Engineer: What surface of the target does the binder cover?

Analyst: It covers a helical face and the neighboring strands and loops of the mRNA interferase RelE/StbE from Streptosporangiales. Every structure and outcome here is a computational estimate, and none has been measured.

Engineer: The target sequence is MSFHLEWERLARQAYDQIPPDKRLPVADAVIKLMIEGIPDAAEPGEDGRWSIRAGEYILVFVEHELDIYLIAIEAA

The starting minibinder is ETRRELIRELIRAIREIKRAARSPGETPRELRKKYRELGRRVLALIDALRAALESEEDREELARLFTYLARALNRLRRRIRAAR

What does A70I do to the binder?

Analyst: A70, in helix 3, rests against the target's M34. With isoleucine, the modelled interaction gets much stronger. I70 reaches the target's Y15, A27, V30 and I31, probably filling a hydrophobic hollow that alanine leaves mostly empty. This design becomes the parent sequence.

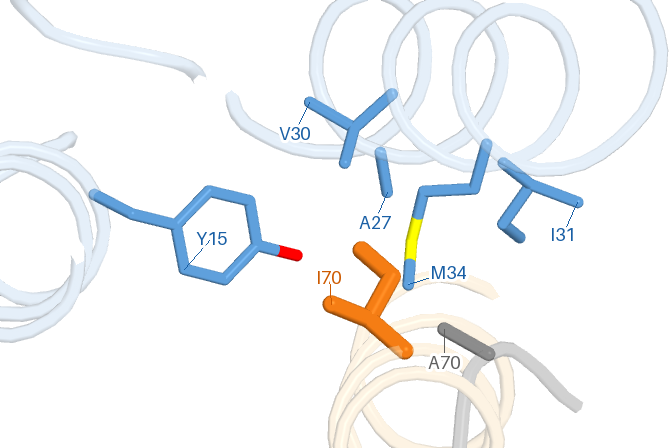
A70I beside target Y15, A27, V30, I31 and M34, with the old side chain gray, the new one orange and target residues blue. In every panel, a dashed line is a polar contact in that particular model; the text counts only contacts that most of the models share.

Engineer: What about Y35A with I70N?

Analyst: Y35, in helix 2, hydrogen-bonds to the backbone of target M34, and I70 occupies that hollow. The design is far less likely to bind, by the model, and no reliable bound arrangement emerges. A polar amide plausibly suits the hollow poorly, but losing the tyrosine could also contribute.

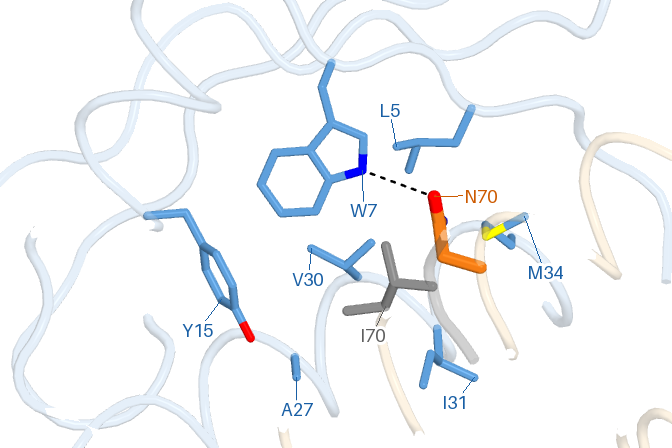
I70N with target Y15, A27, V30, I31 and M34.

Engineer: And E1P, at the binder's N-terminus?

Analyst: E1 lies in a loop with no lasting hold on the target. The prediction hardly moves. Proline makes no consistent contact either, so the parent sequence stays.

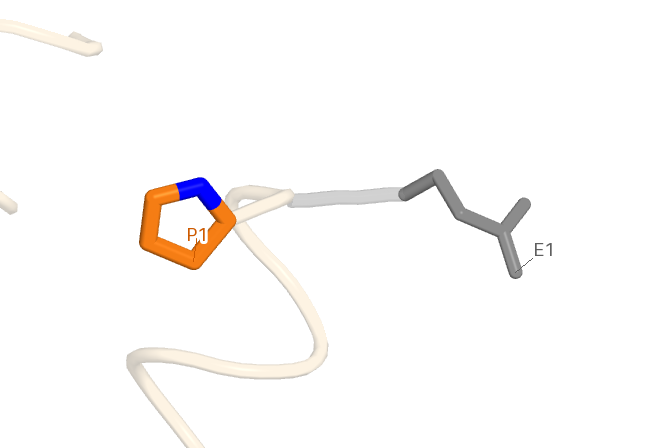
E1P, with the old binder overlaid on the new pose and no target residue near enough to draw.

Engineer: What happens with E56D?

Analyst: E56, in helix 3, sits near the target's D21, another negative charge. The design comes out level with the parent sequence. The shorter aspartate no longer approaches D21, and binder R77 loses a salt bridge to target D67. Any relief from repulsion brings no net gain.

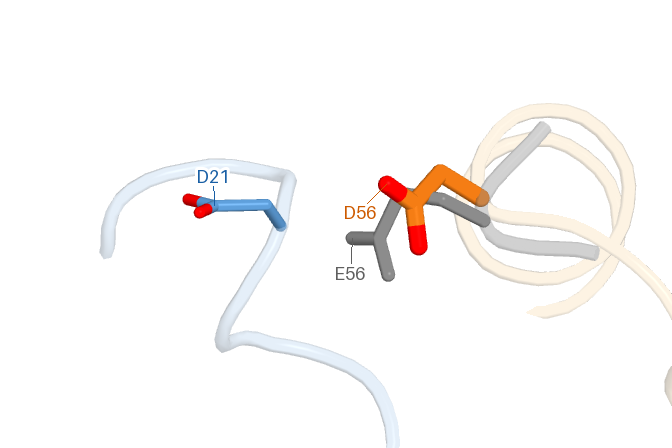
E56D near target D21.

Engineer: How does R77Q fare?

Analyst: R77, in helix 3, touches target M34, hydrogen-bonds to its backbone and forms a salt bridge with D67. The edit comes out ahead in the prediction. Q77 gives up the salt bridge but bonds to the backbones of target F3, L5 and M34 while lying against H4. Binder N74 gains a bond to the L5 backbone, though R78 loses its salt bridge to target E8. An amide both donates and accepts hydrogen bonds, which likely suits this exposed backbone. Q77 joins the parent sequence.

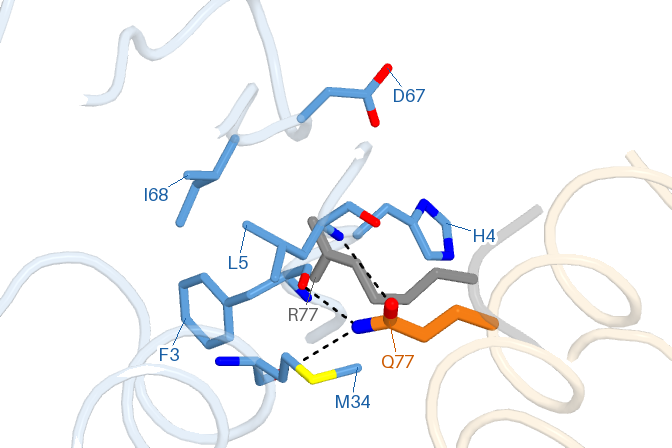
R77Q among target F3, H4, L5, M34 and D67.

Engineer: What if E56R reverses the charge at 56?

Analyst: E56 lies against the like-charged target D21. The modelled interaction is essentially unchanged. Arginine touches D21 without forming a salt bridge, and binder R59 gains a bond to the D21 backbone. Charge at 56 seems to matter little.

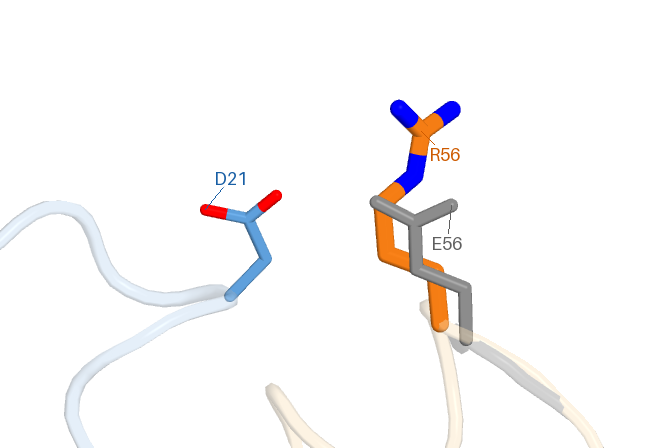
E56R beside target D21.

Engineer: And the same swap in helix 2, E37R?

Analyst: E37 has no persistent partner on the target. The design is about as likely to bind as the parent sequence, by the model. R37 finds no partner either.

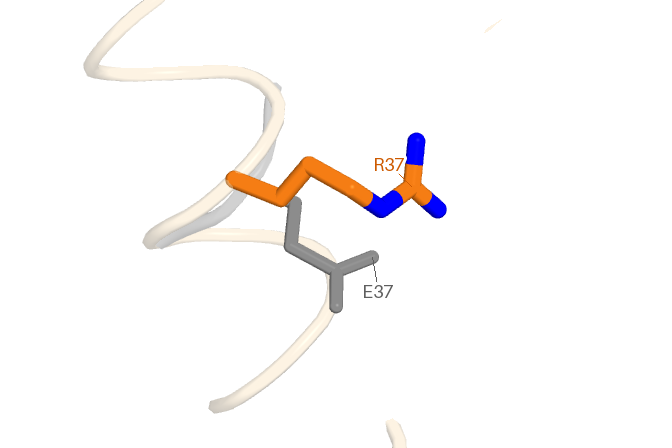
E37R, with no target residue close enough to show.

Engineer: What do F66Y and R81D do together?

Analyst: Both are in helix 3. F66 nestles among target L24, A27, D28 and I31, while R81 touches H4 and pairs with D67. The modelled interaction gets weaker. Y66 keeps the same neighbors, and D81 hydrogen-bonds to H4 but loses the salt bridge. Helix 2 also loses contacts with target D28 and K32. An acid near D67 or a hydroxyl in a largely hydrophobic patch could be responsible, and this design cannot separate them.

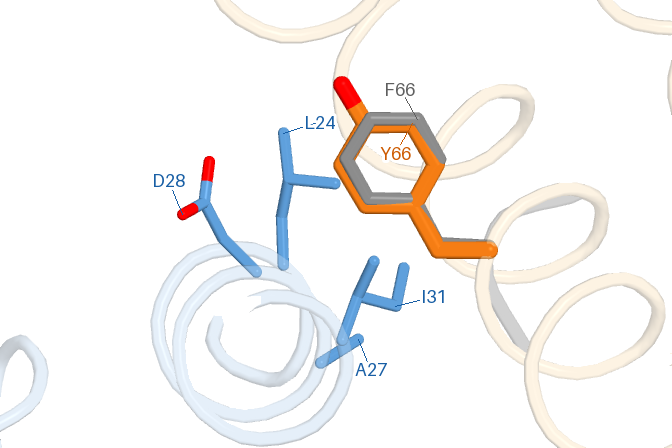
F66Y against target L24, A27, D28 and I31.

Engineer: What about trimming a side chain with E60A?

Analyst: E60, in helix 3, leans on target P20 and D21. The prediction shows no real difference. Alanine retains only the P20 contact, suggesting that the glutamate adds little.

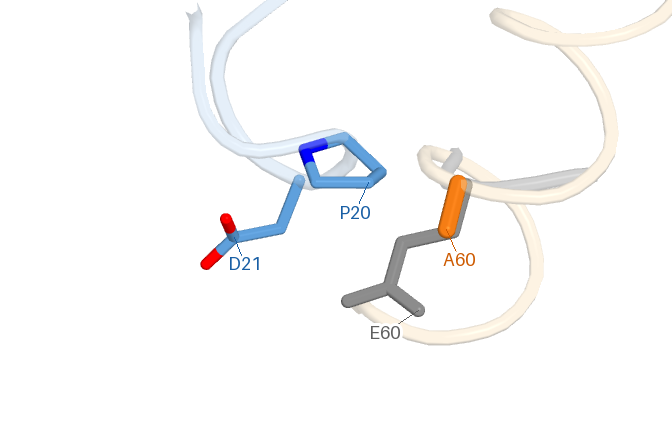
E60A next to target P20 and D21.

Engineer: How about R36E with I80V?

Analyst: R36, in helix 2, grazes the target's M1, and I80, in helix 3, makes no regular contact. This design is more likely to bind, by the model. Binder E36 hydrogen-bonds to the M1 backbone, V80 brushes target S2, and binder R84 now reaches target L66. A closer fit around the target's N-terminus may explain it, though neither edit can take the credit alone. Both enter the parent sequence.

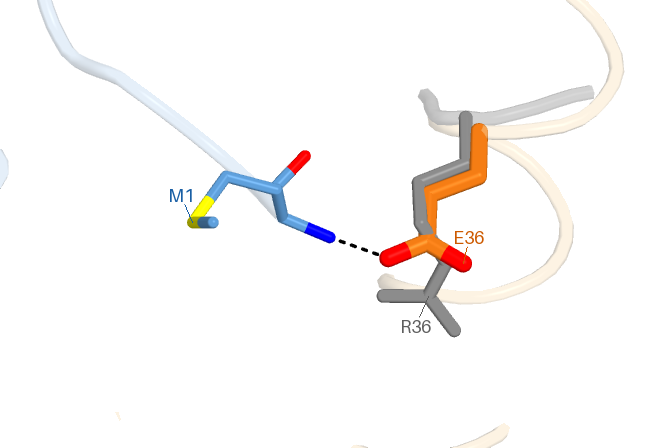
R36E by target M1.

Engineer: What comes of E60Y and N74I?

Analyst: E60 touches target P20 and D21. N74, in helix 3, contacts M34 and hydrogen-bonds to W7 and the L5 backbone. The pair comes out behind in the prediction. Y60 keeps its neighbors, while I74 touches W7 and M34 but its side chain cannot hydrogen-bond. Binder I70 also slips off target Y15 and M34, and A63 off R23. Losing the amide is a plausible cause, although the tyrosine's effect is not isolated.

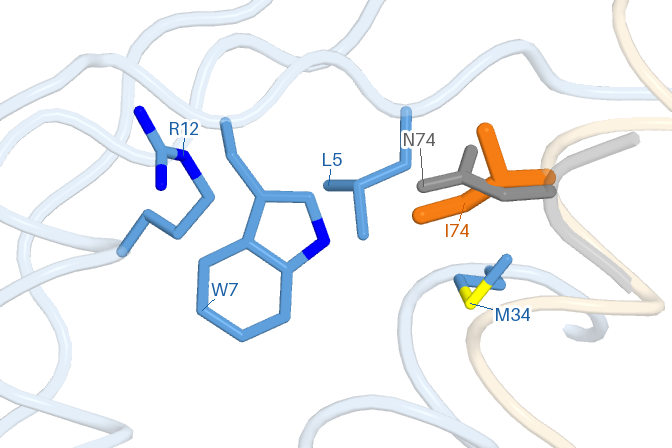
N74I with target L5, W7, R12 and M34.

Engineer: And R32Y on the binder?

Analyst: R32, in helix 2, does not reliably reach the target. The modelled interaction holds steady. Tyrosine stays out of contact too, and binder Y35 loses its bond to the target's M34 backbone without an evident cost.

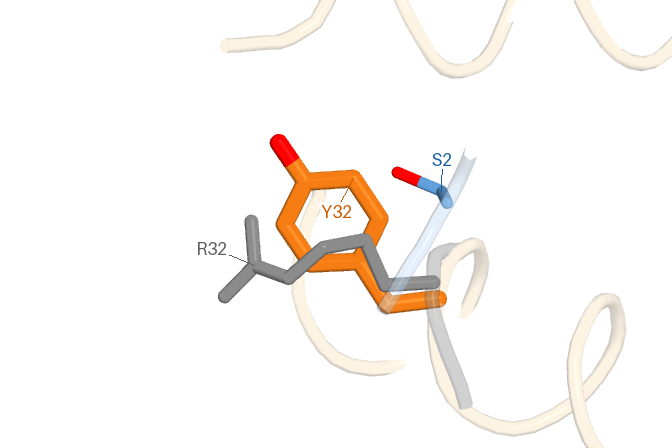
R32Y in the vicinity of target S2.

Engineer: What if E36R restores the arginine, alongside I46V?

Analyst: Binder E36 bonds to the target's M1 backbone, and I46, in helix 2, rests on target I31 and K32. The design ties with the parent sequence in the prediction. R36 merely skims M1, and V46 lightly meets D28, I31 and K32. Unless the edits offset each other, neither the M1 bond nor the larger side chain at 46 is essential.

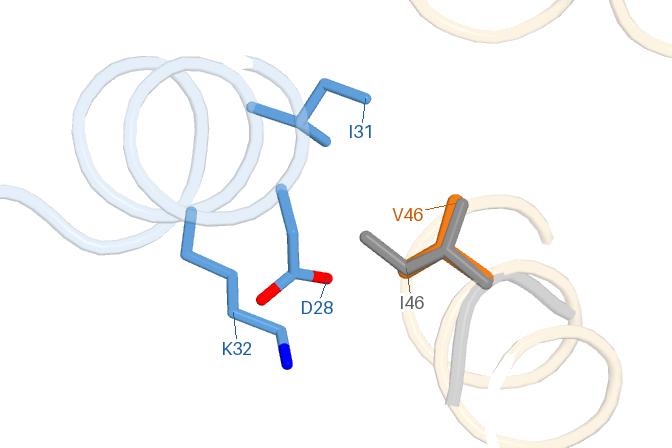
I46V facing target D28, I31 and K32.

Engineer: What does an aromatic ring do in Q77F?

Analyst: Q77 bonds to the backbones of target F3, L5 and M34 and touches H4. With phenylalanine, the design is less likely to bind, by the model. The ring contacts S2, F3, M34 and I35 but cannot replace the hydrogen bonds. Binder Y35 and E36 lose their backbone bonds too, and I70 leaves target Y15. Hydrophobic contact appears a poor substitute for polar pairing here.

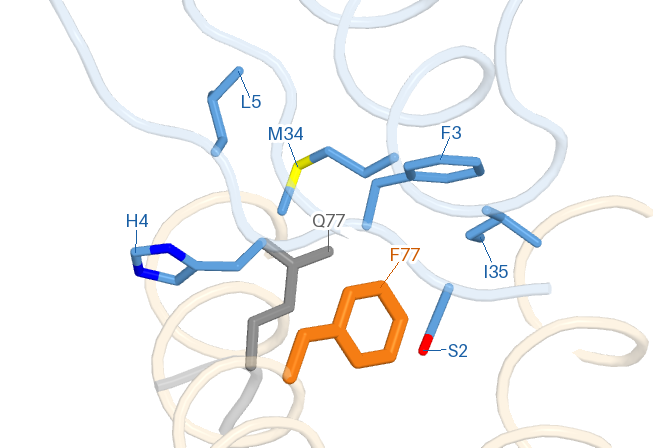
Q77F among target S2, F3, H4, L5, M34 and I35.

Engineer: And R81M?

Analyst: R81 lies against target H4 and forms the salt bridge with D67. The modelled interaction gets weaker. Methionine keeps only H4, and the bonds from binder E36 to target M1 and from N74 to W7 disappear. Since the design containing D81 also falls behind, a positive charge probably helps here.

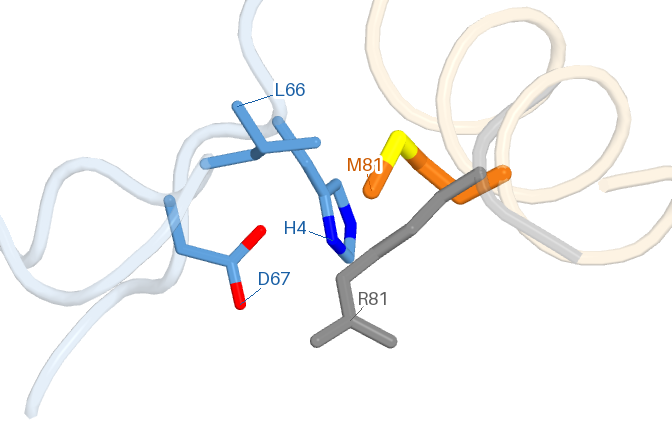
R81M near target H4, L66 and D67.

Engineer: What about R78N?

Analyst: R78, in helix 3, makes only glancing contact with target H4. The design is neither ahead nor behind in the prediction. Asparagine hydrogen-bonds to H4, but binder E60 now sits near the like-charged target D21. The new bond yields no overall benefit.

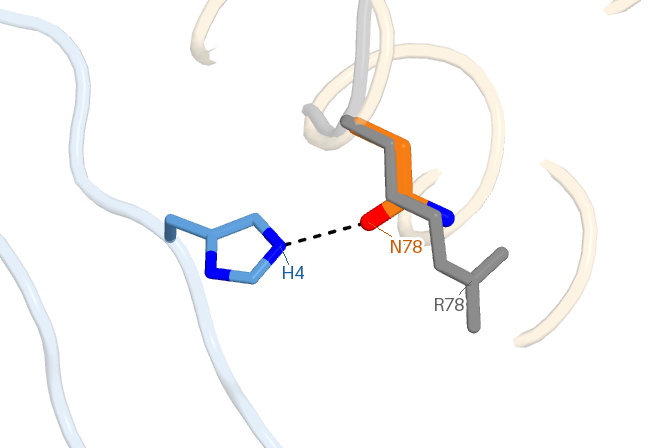
R78N beside target H4.

Engineer: What happens when Q77R and V80I restore the starting residues?

Analyst: Q77 ties together the backbones of target F3, L5 and M34, and V80 just reaches S2. The design comes out far behind in the prediction. R77 keeps only a salt bridge with D67, and I80 has no stable contact. Binder N74 loses its bonds to L5 and W7, and I70 loses M34. This fits the earlier advantage of glutamine, although the larger drop may also involve position 80.

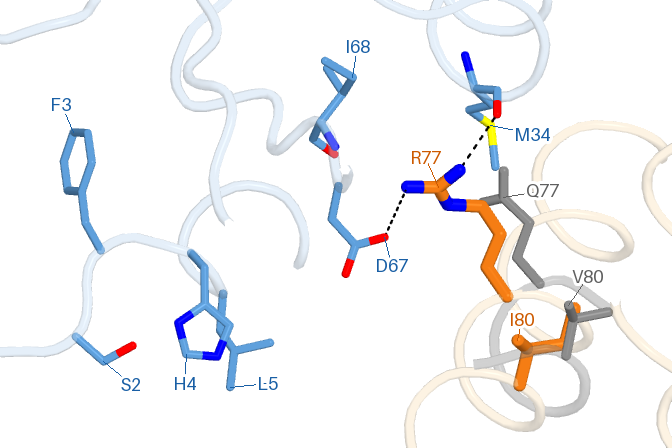
Q77R and V80I with target S2, F3, H4, L5, M34 and D67.

Engineer: And a bulky residue, R78W?

Analyst: R78 is only in slight contact with target H4. The likelihood of binding stays much the same, by the model. Tryptophan settles against H4, but with arginine, asparagine and tryptophan all comparable, this position looks permissive.

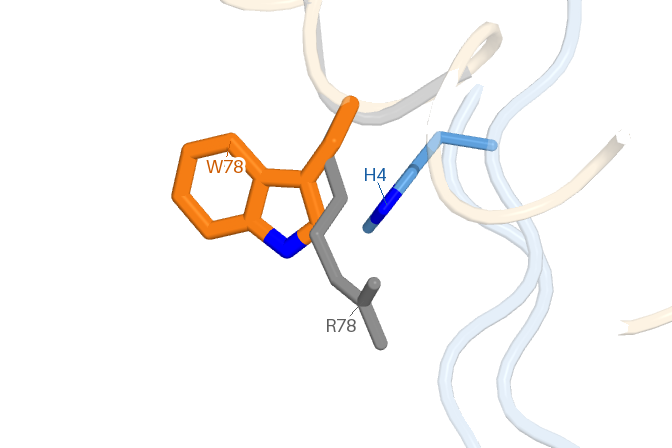
R78W against target H4.

Engineer: How does R59T compare?

Analyst: R59, in helix 3, lies along target L24. The modelled interaction is little altered. Threonine maintains that contact, so arginine's length and charge seem dispensable.

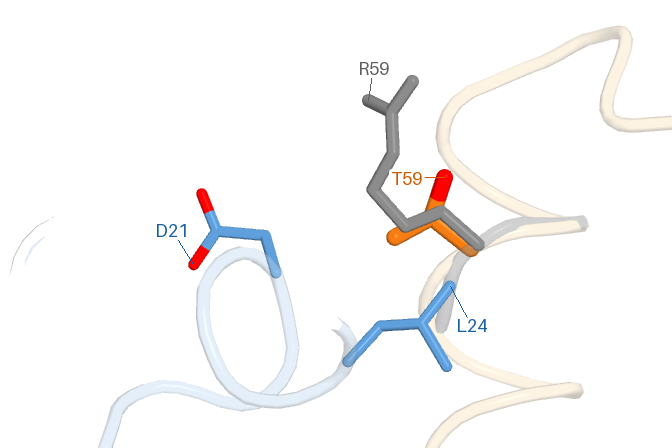
R59T with target D21 and L24.

Engineer: Which design is best overall?

Analyst: The parent sequence carrying A70I, R77Q, R36E and I80V, which is far more likely to bind than the start, by the model, and has a confidently predicted interface.

Its sequence is ETRRELIRELIRAIREIKRAARSPGETPRELRKKYEELGRRVLALIDALRAALESEEDREELARLFTYLIRALNRLQRRVRAAR

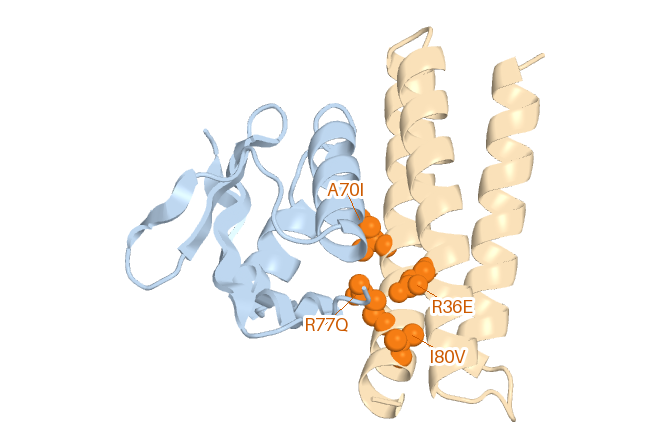
The final complex, with the target pale blue, the binder pale orange and side chains that differ from the start as orange spheres.

Engineer: So what does this target want from a binder?

Analyst: The predictions favor a hydrophobic center with well-matched polar residues beside it. Isoleucine at binder position 70 fills the hollow formed by target Y15, A27, V30, I31 and M34, with F66 covering the adjacent patch. Glutamine at 77 pairs with the exposed backbone of target F3, L5 and M34, and arginine at 81 meets D67. Asparagine at 74, which bonds to L5 and W7, also looks worth keeping. E36 and V80 are favored as a pair, though E36 may be dispensable.

The predictions argue against alanine at 70, arginine or phenylalanine at 77, and methionine at 81. They also disfavor Y35A with I70N, F66Y with R81D, and E60Y with N74I, without assigning blame within each pair. Single edits at binder positions 1, 32, 37, 56, 59, 60 and 78 make little predicted difference, even when they add a contact.